Shaping a minibinder against a PbsX family transcriptional regulator

The site on this Enterococcus PbsX family transcriptional regulator posed a mixed chemical problem. It combined a strand with backbone groups available for hydrogen bonding, a patch of aromatic and aliphatic side chains, and polar loops carrying acidic residues. A binder covering such a surface has to fit the nonpolar parts while compensating the polar groups for the water they lose.

The target sequence was: MAKSTFELVSWEEELLADIPTEQPVAKASAWYKALQEITGSFKADYLLHYSQYNQENPHLSEATYLGYLFFEGVLKGRKGTFVLEERGTFEKGLPHNELVIKENTGTEELSGIQGTGKYFLDGDNLVIEIDYGIEK

The starting minibinder, 71 residues long, was: GKIELTVKGTGVGALFAVILFIRRVLKAARETDDEDEIDDYMQQIREKIAQHPPNHQKVYYEFVEEEMRKQ

A model of the two together, with the target as the first chain:
């Protein structure tokens, strides 16, 4: 288990053009930084579908989303890269997510990494936890 | 110091990003006694919120007030 602060550095979202619907699809890219037991960057790409899209008050919007995150950095002293798949929902201003490390995506000292994770608010901080193992 | 965030769009992810930014800046402001640093942090919040439509700015300022009340 590794735990770290998880900072959202950039978020760029746009609706897919020319979709005349109250339930649009959007695409997004994001960049996160982790600064403790996990040190490095997560660069992510998402697709979101809004079950409720409220332009007047986005706190009232609801969506489901899927994405992939590319990690580059150091995980508990192991340097390398790996890919995670993210699935989640967004409701009342908060995401509810699940992360899964994609098999065979680890490089260098992270070769063979597998596991799951999540990120959440812990007091004032966004925190990521990754429960992982290293196979052969 | 400056806390960096780049946001484009007005959907759920943009809301979350701005709210996280506000929390980070307010935390930094609470951890210093320097009035000039506190003013700079508050200006960073105002500048970030100003990048958004007026009706969203109202939502963000309400969140700022709620977070400050918890102090």
């Amino acid at each position: 288990m590794a735990k770290s602060t998880f900072e959202l550095v950039s978020w760029e979202e746009e609706l897919l053009a020319d979709i005349p619907t109250e339930q649009p699809v959007a695409k997004a890219s994001a960049w996160y930084k982790a600064l403790q037991e996990i040190t490095g960057s997560f660069k992510a790409d998402y697709l979101l579908h809004y079950s409720q899209y409220n332009q007047e008050n986005p706190h009232l919007s609801e969506a489901t989303y899927l994405g992939y995150l590319f990690f580059e950095g150091v995980l508990k002293g192991r340097k390398g890269t790996f890919v995670l798949e993210e699935r989640g929902t967004f409701e009342k201003g908060l995401p509810h997510n699940e992360l899964v490390i994609k098999e065979n995506t680890g490089t260098e000292e992270l070769s063979g990494i597998q596991g799951t994770g999540k990120y959440f608010l812990d007091g004032d901080n966004l925190v990521i936890e990754i429960d992982y193992g290293i196979e052969k | 110091g400056k806390i960096e965030l780049t946001v484009k769009g007005t959907g759920v992810g943009a809301l979350f990003a701005v709210i996280l930014f506000i929390r980070r800046v307010l935390k930094a402001a609470r951890e210093t006694d320097d009035e000039d640093e506190i003013d700079d942090y508050m200006q960073q919040i105002r500048e970030k919120i100003a990048q958004h439509p007026p009706n969203h700015q109202k939502v963000y300022y309400e969140f700022v007030e709620e977070e400050m009340r918890k102090q």

All structures and binding outcomes described here came from computational prediction, and none was measured.

In the starting design, binder T6 and K8 paired with the backbone of target V9, W11 and E13. The binder's first helix laid V12, L15, F16, A17 and L20 on the target and directed arginines toward target E7 and D124, while its third helix met the target around Q55. Each variant was made from, and compared with, the best design so far, called the parent. Mutations always refer to the binder.

The first variant, F16Y with N55S, was a far poorer predicted binder. Binder F16 had rested against target F90, P95 and L126, and tyrosine lost the L126 contact, perhaps because its hydroxyl was hard to accommodate among nonpolar groups. The shorter serine still touched target E56 but gave up the asparagine's hydrogen bonds to the backbone of Q55 and E56. Either loss could have contributed.

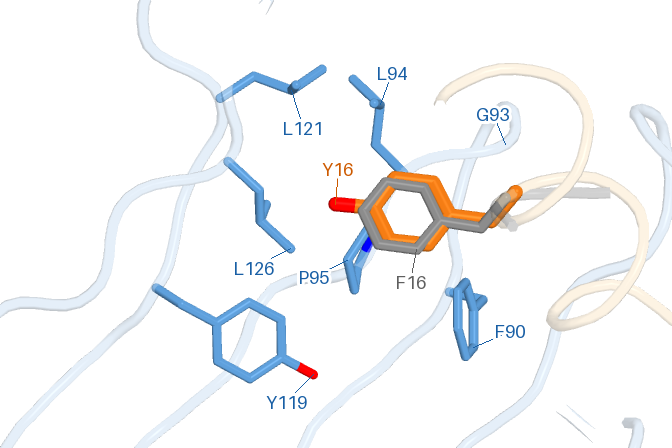
F16Y is shown near target F90, P95 and L126, with the old side chain gray, the new one orange and target residues blue. The close-ups each come from a single predicted structure, whose polar contacts are dashed; the discussion ignores those that don't recur across predictions.

When G13Y was paired with F16Y, predicted affinity fell steeply. The binder could not be placed reliably, so there were no new contacts to read. In the parent, binder G13 lay just against target W11 and E13. Glycine lets a helix approach a surface closely, and a ring here may have prevented that, although F16Y was also a suspect.

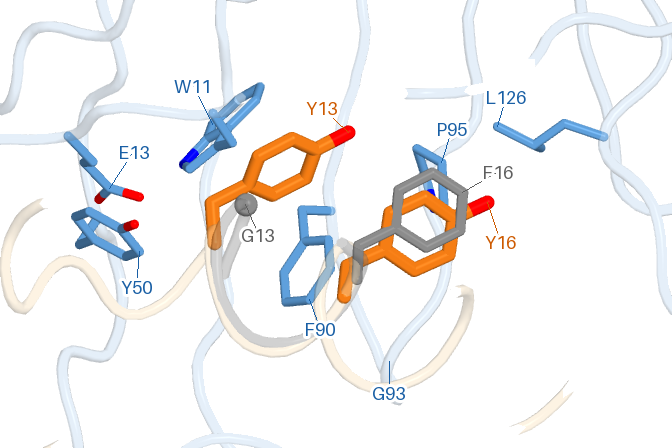
F16Y and G13Y are shown with target W11, E13, Y50, F90 and P95.

K27Y with R30K was computed to be unfavorable. Binder K27 had hydrogen bonded to target N125, whereas tyrosine only grazed D124. Lysine at binder position 30 preserved the positive charge but not the arginine's salt bridge to target D124, a reminder that side chains of equal charge differ in reach and geometry.

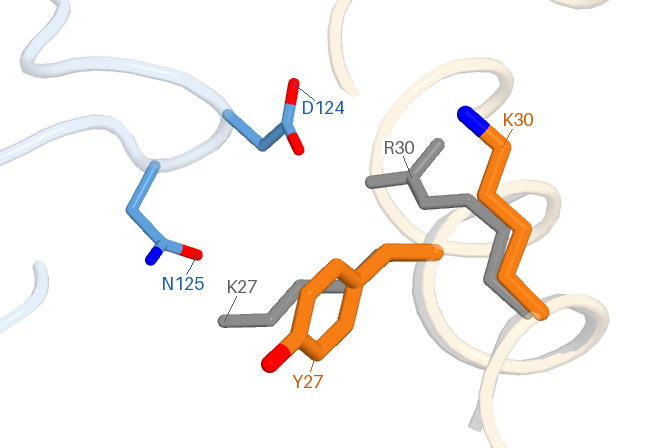
K27Y and R30K appear beside target D124 and N125.

Combining T6N and G11H gave a much poorer predicted binder, with no dependable bound arrangement. Binder T6 had paired with target V9 and W11 and leaned on S10, while binder G11 sat in a loop near target E13, Y50 and P58. Asparagine favors strands less than threonine does, and histidine restricts a loop more than glycine, so either might have disturbed the local backbone.

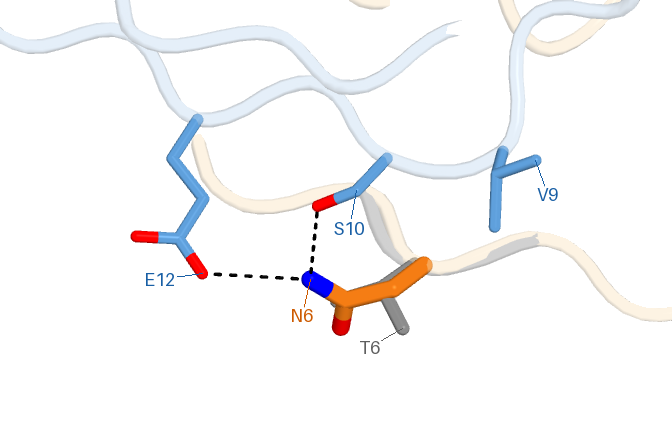
T6N is drawn alongside target V9, S10 and E12.

With A17I and R24V, predicted affinity fell sharply. The modelled complex was too uncertain to interpret, but the parent offered clues. Binder A17 fitted against target L8, where isoleucine may have been too bulky, and valine could not replace the salt bridge from binder R24 to target E7. Both new residues also branch near the backbone, which helices tend to disfavor.

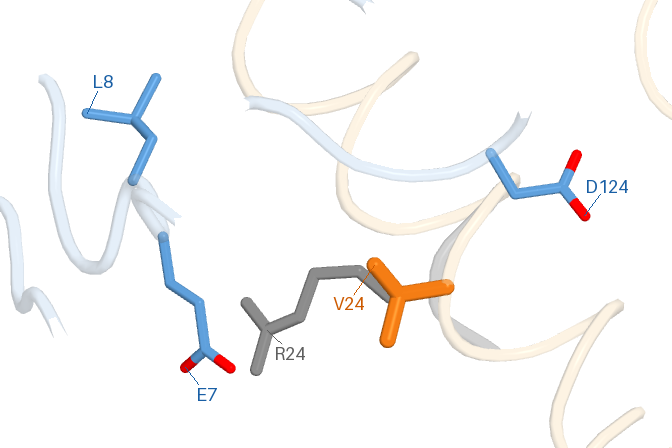
R24V is shown near target E7, L8 and D124, with the variant laid onto the parent's pose.

G13L with R24N was computed to be strongly unfavorable, and again the binder's position was unresolved. Leucine added bulk where binder G13 had approached target W11, and neutral asparagine removed the charge that paired with target E7. Both positions had changed in earlier variants, but never alone, so their costs could not be separated.

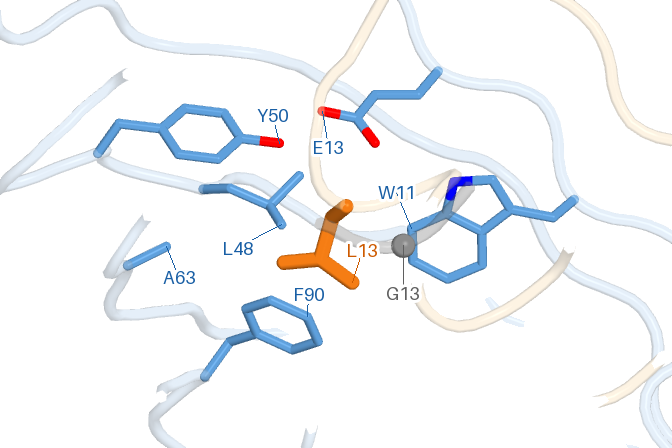
G13L is shown among target W11, E13, Y50 and F90.

H52F with V59I made a better predicted binder. Binder V59 had only brushed target N57, and isoleucine, larger by one carbon, settled against it. Binder position 52 had no persistent target contact before or after, so any contribution from it was probably indirect. The salt bridge from binder R23 to target D124 disappeared despite the overall gain. Both mutations were carried forward in the new parent.

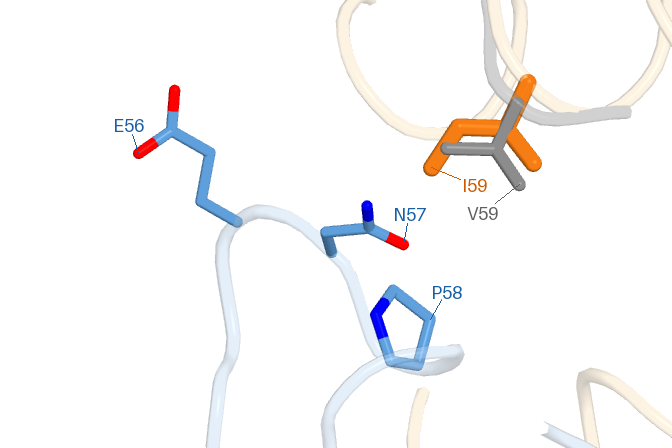
V59I appears next to target E56, N57 and P58.

A17M, together with the reversion I59V, caused a large fall in predicted affinity. Methionine reached beyond target L8 to S10 and W11, but binder L5 lost contact with target V9, and valine loosened the contact with target N57. The longer side chain at position 17 may have crowded the neighboring strand pairing, since touching more residues need not mean fitting better.

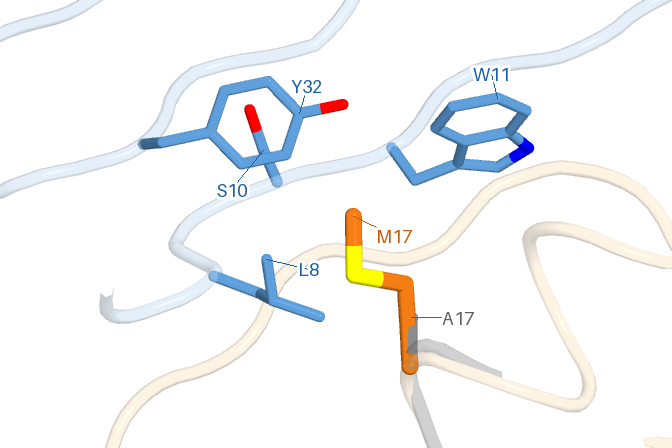
A17M is drawn with target L8, S10, W11 and Y32.

The variant carrying K8V and H56L was a poorer predicted binder. Valine retained the backbone hydrogen bonds to target W11 and E13 and the contact with E12, though it removed a positive charge from an acidic neighborhood. Leucine stayed against target P58 but could not reproduce the histidine's hydrogen bond to the Q55 backbone. Binder I59 also slipped from target N57.

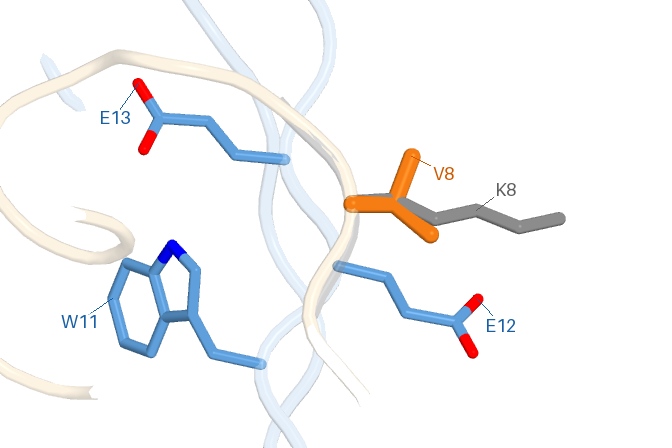
K8V is shown beside target W11, E12 and E13.

G11A and G13Q together were computed to be highly unfavorable. No trustworthy placement of the binder emerged. Both glycines had lain close to the target, G11 near target Y50 and P58, and G13 near target W11 and F90. Every replacement of G13 had now given this kind of result, suggesting a lack of room there, though each came with another mutation.

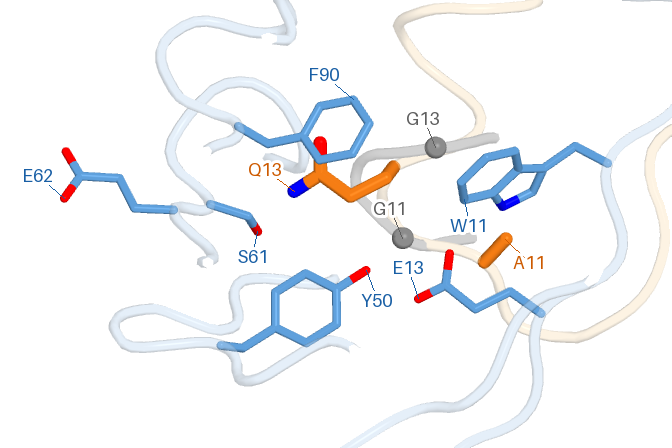
G13Q and G11A appear with target W11, E13, Y50 and F90.

Introducing V12Y and F16Y lowered predicted affinity greatly. Binder Y12 kept its backbone hydrogen bond to target Y50 and added hydrogen bonds to the backbone of G93 and L94. Binder Y16, however, touched only target P95, where phenylalanine had also reached F90, L94 and L126, and binder L20 lost target L126. The new polar contacts apparently did not repay the lost nonpolar packing.

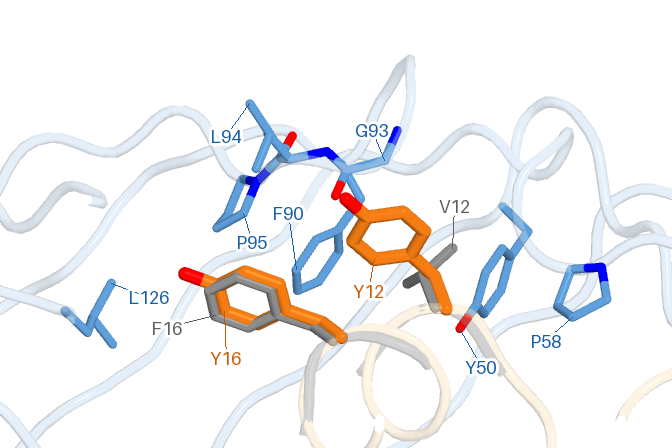
V12Y and F16Y are drawn among target Y50, F90, G93, L94 and P95.

With I19E and E67Q, predicted affinity rose. Binder I19 had made no lasting target contact, whereas glutamate hydrogen bonded to target H59. Binder E67 had placed a negative charge close to target D124, and neutral glutamine presumably relieved the repulsion. Binder R23 also regained its salt bridge to target D124 and lay against L121. Neither mutation could be credited alone, and both joined H52F and V59I in the new parent.

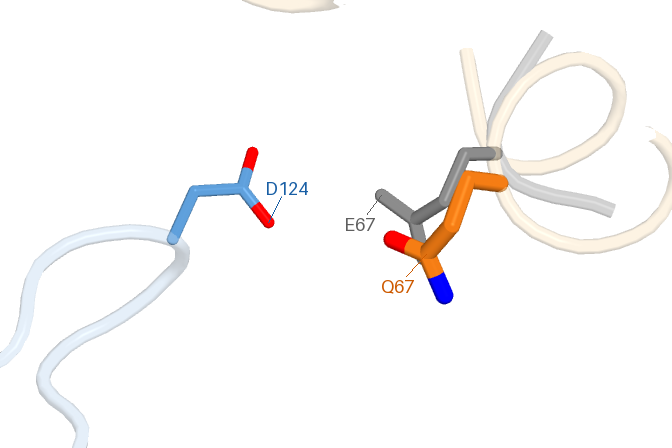
E67Q is shown near target D124.

L20M with R23T left predicted affinity about the same. Methionine exchanged the leucine's contacts with target L8 and L126 for contact with L121, while binder F16 picked up target L8. Threonine touched target D124 without a salt bridge. The rearranged packing may have offset the losses, and the parent was retained.

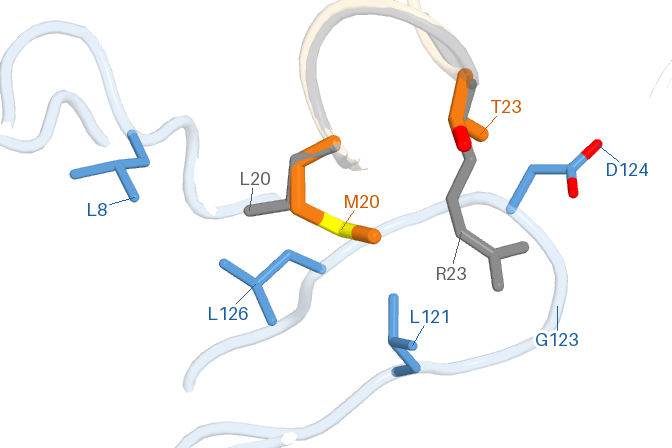
R23T and L20M appear with target L8, L121, D124 and L126.

I3V with A50S was computed to be roughly neutral. Neither position engaged the target consistently in either design. A salt bridge appeared between binder E4 and target K33 but brought no evident benefit, and these mutations were not kept.

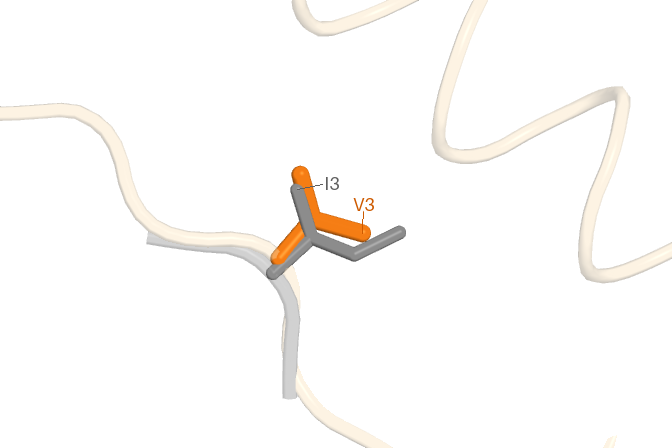
I3V is shown with no target residue close enough to be drawn.

V7Y with A14F produced a far poorer predicted binder. Binder position 7 still only skimmed target W11, while phenylalanine at position 14 pressed against that tryptophan more fully than alanine had. Binder T10 gained a backbone hydrogen bond to target E13, but binder V12 lost its hydrogen bond to target Y50 and its contact with F90, meeting Y53 and Q55 instead. Added bulk had probably displaced the start of the helix.

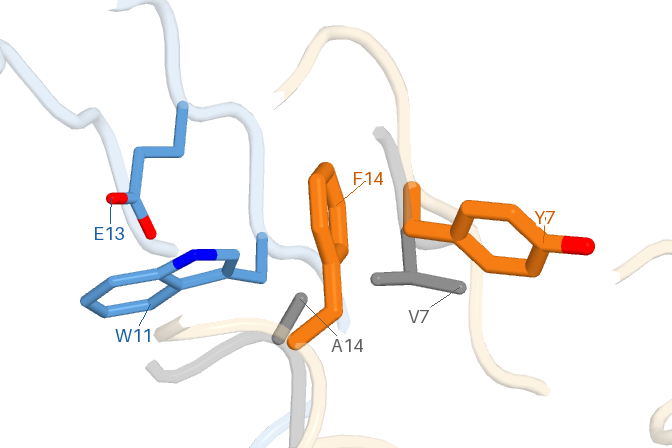
A14F and V7Y are drawn beside target W11 and E13.

After L15E and R30D, predicted affinity was essentially unchanged. Glutamate preserved the leucine's packing with target P58 and H59 and hydrogen bonded to the backbone and side chain of H59. However, binder E19 lost its own bond to that histidine, and binder D30 lacked the arginine's salt bridge to target D124. Gains and losses may have cancelled, and the parent stayed as it was.

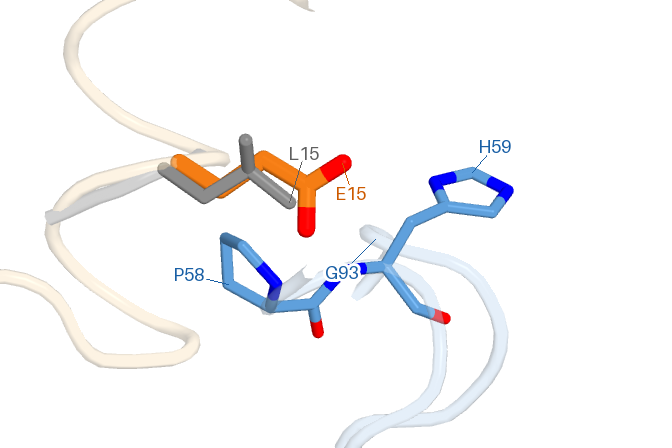
L15E is shown with target P58, H59 and G93.

The combination of G11F and F16L was computed to be unfavorable. The new ring at position 11 found no stable partner on the target, and leucine at position 16 held target F90 and P95 but missed L94 and L126. Much as with V7Y and A14F, binder V12 left target Y50 and F90 for Y53 and Q55, suggesting a similar shift of the helix.

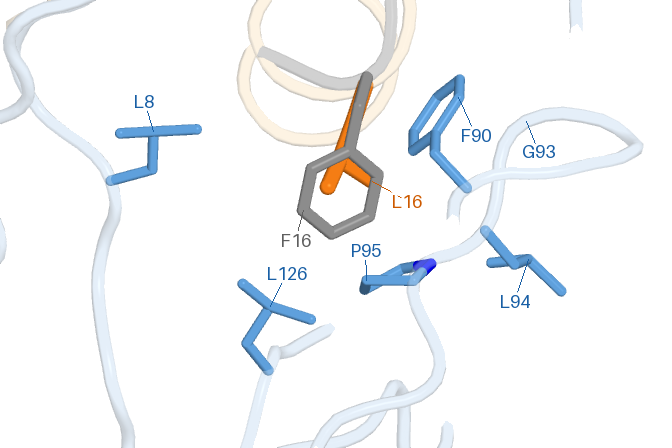
F16L appears among target F90, L94, P95 and L126.

The best design overall carried I19E, H52F, V59I and E67Q. It was a far better predicted binder than the starting design, and its interface was modelled with confidence.

Its sequence was: GKIELTVKGTGVGALFAVELFIRRVLKAARETDDEDEIDDYMQQIREKIAQFPPNHQKIYYEFVEEQMRKQ

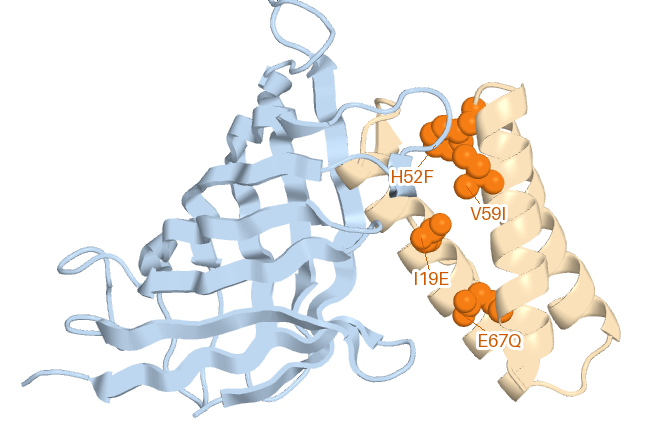
The whole final complex is shown with the target pale blue, the binder pale orange and the side chains that differ from the start as orange spheres.

Taken together, the predictions favored a binder that paired its strand, through T6 and K8, with the backbone of target V9, W11 and E13, and set a closely fitting helix alongside. That helix did best with valine at position 12 against target Y50 and F90, phenylalanine at 16 against target F90, L94, P95 and L126, and a nonpolar side chain at 20. Glycine at binder positions 11 and 13 and alanine at 14 and 17 seemed to permit the close approach. Because mutations came in pairs, these single-position preferences remained inferences.

Around that core, the predictions favored a hydrogen bond partner for target H59, such as binder E19, and a neutral residue at binder position 67 near target D124. They also favored keeping binder R24 opposite target E7, polar binder N55 and H56 against the target's Q55 and E56 loop, and binder I59 on target N57. The salt bridges from binder R23 and R30 appeared more negotiable. The changes to avoid were added bulk at the small positions, tyrosine or leucine in place of binder F16, and new contacts gained at the expense of the packing around target Y50, F90 and P95.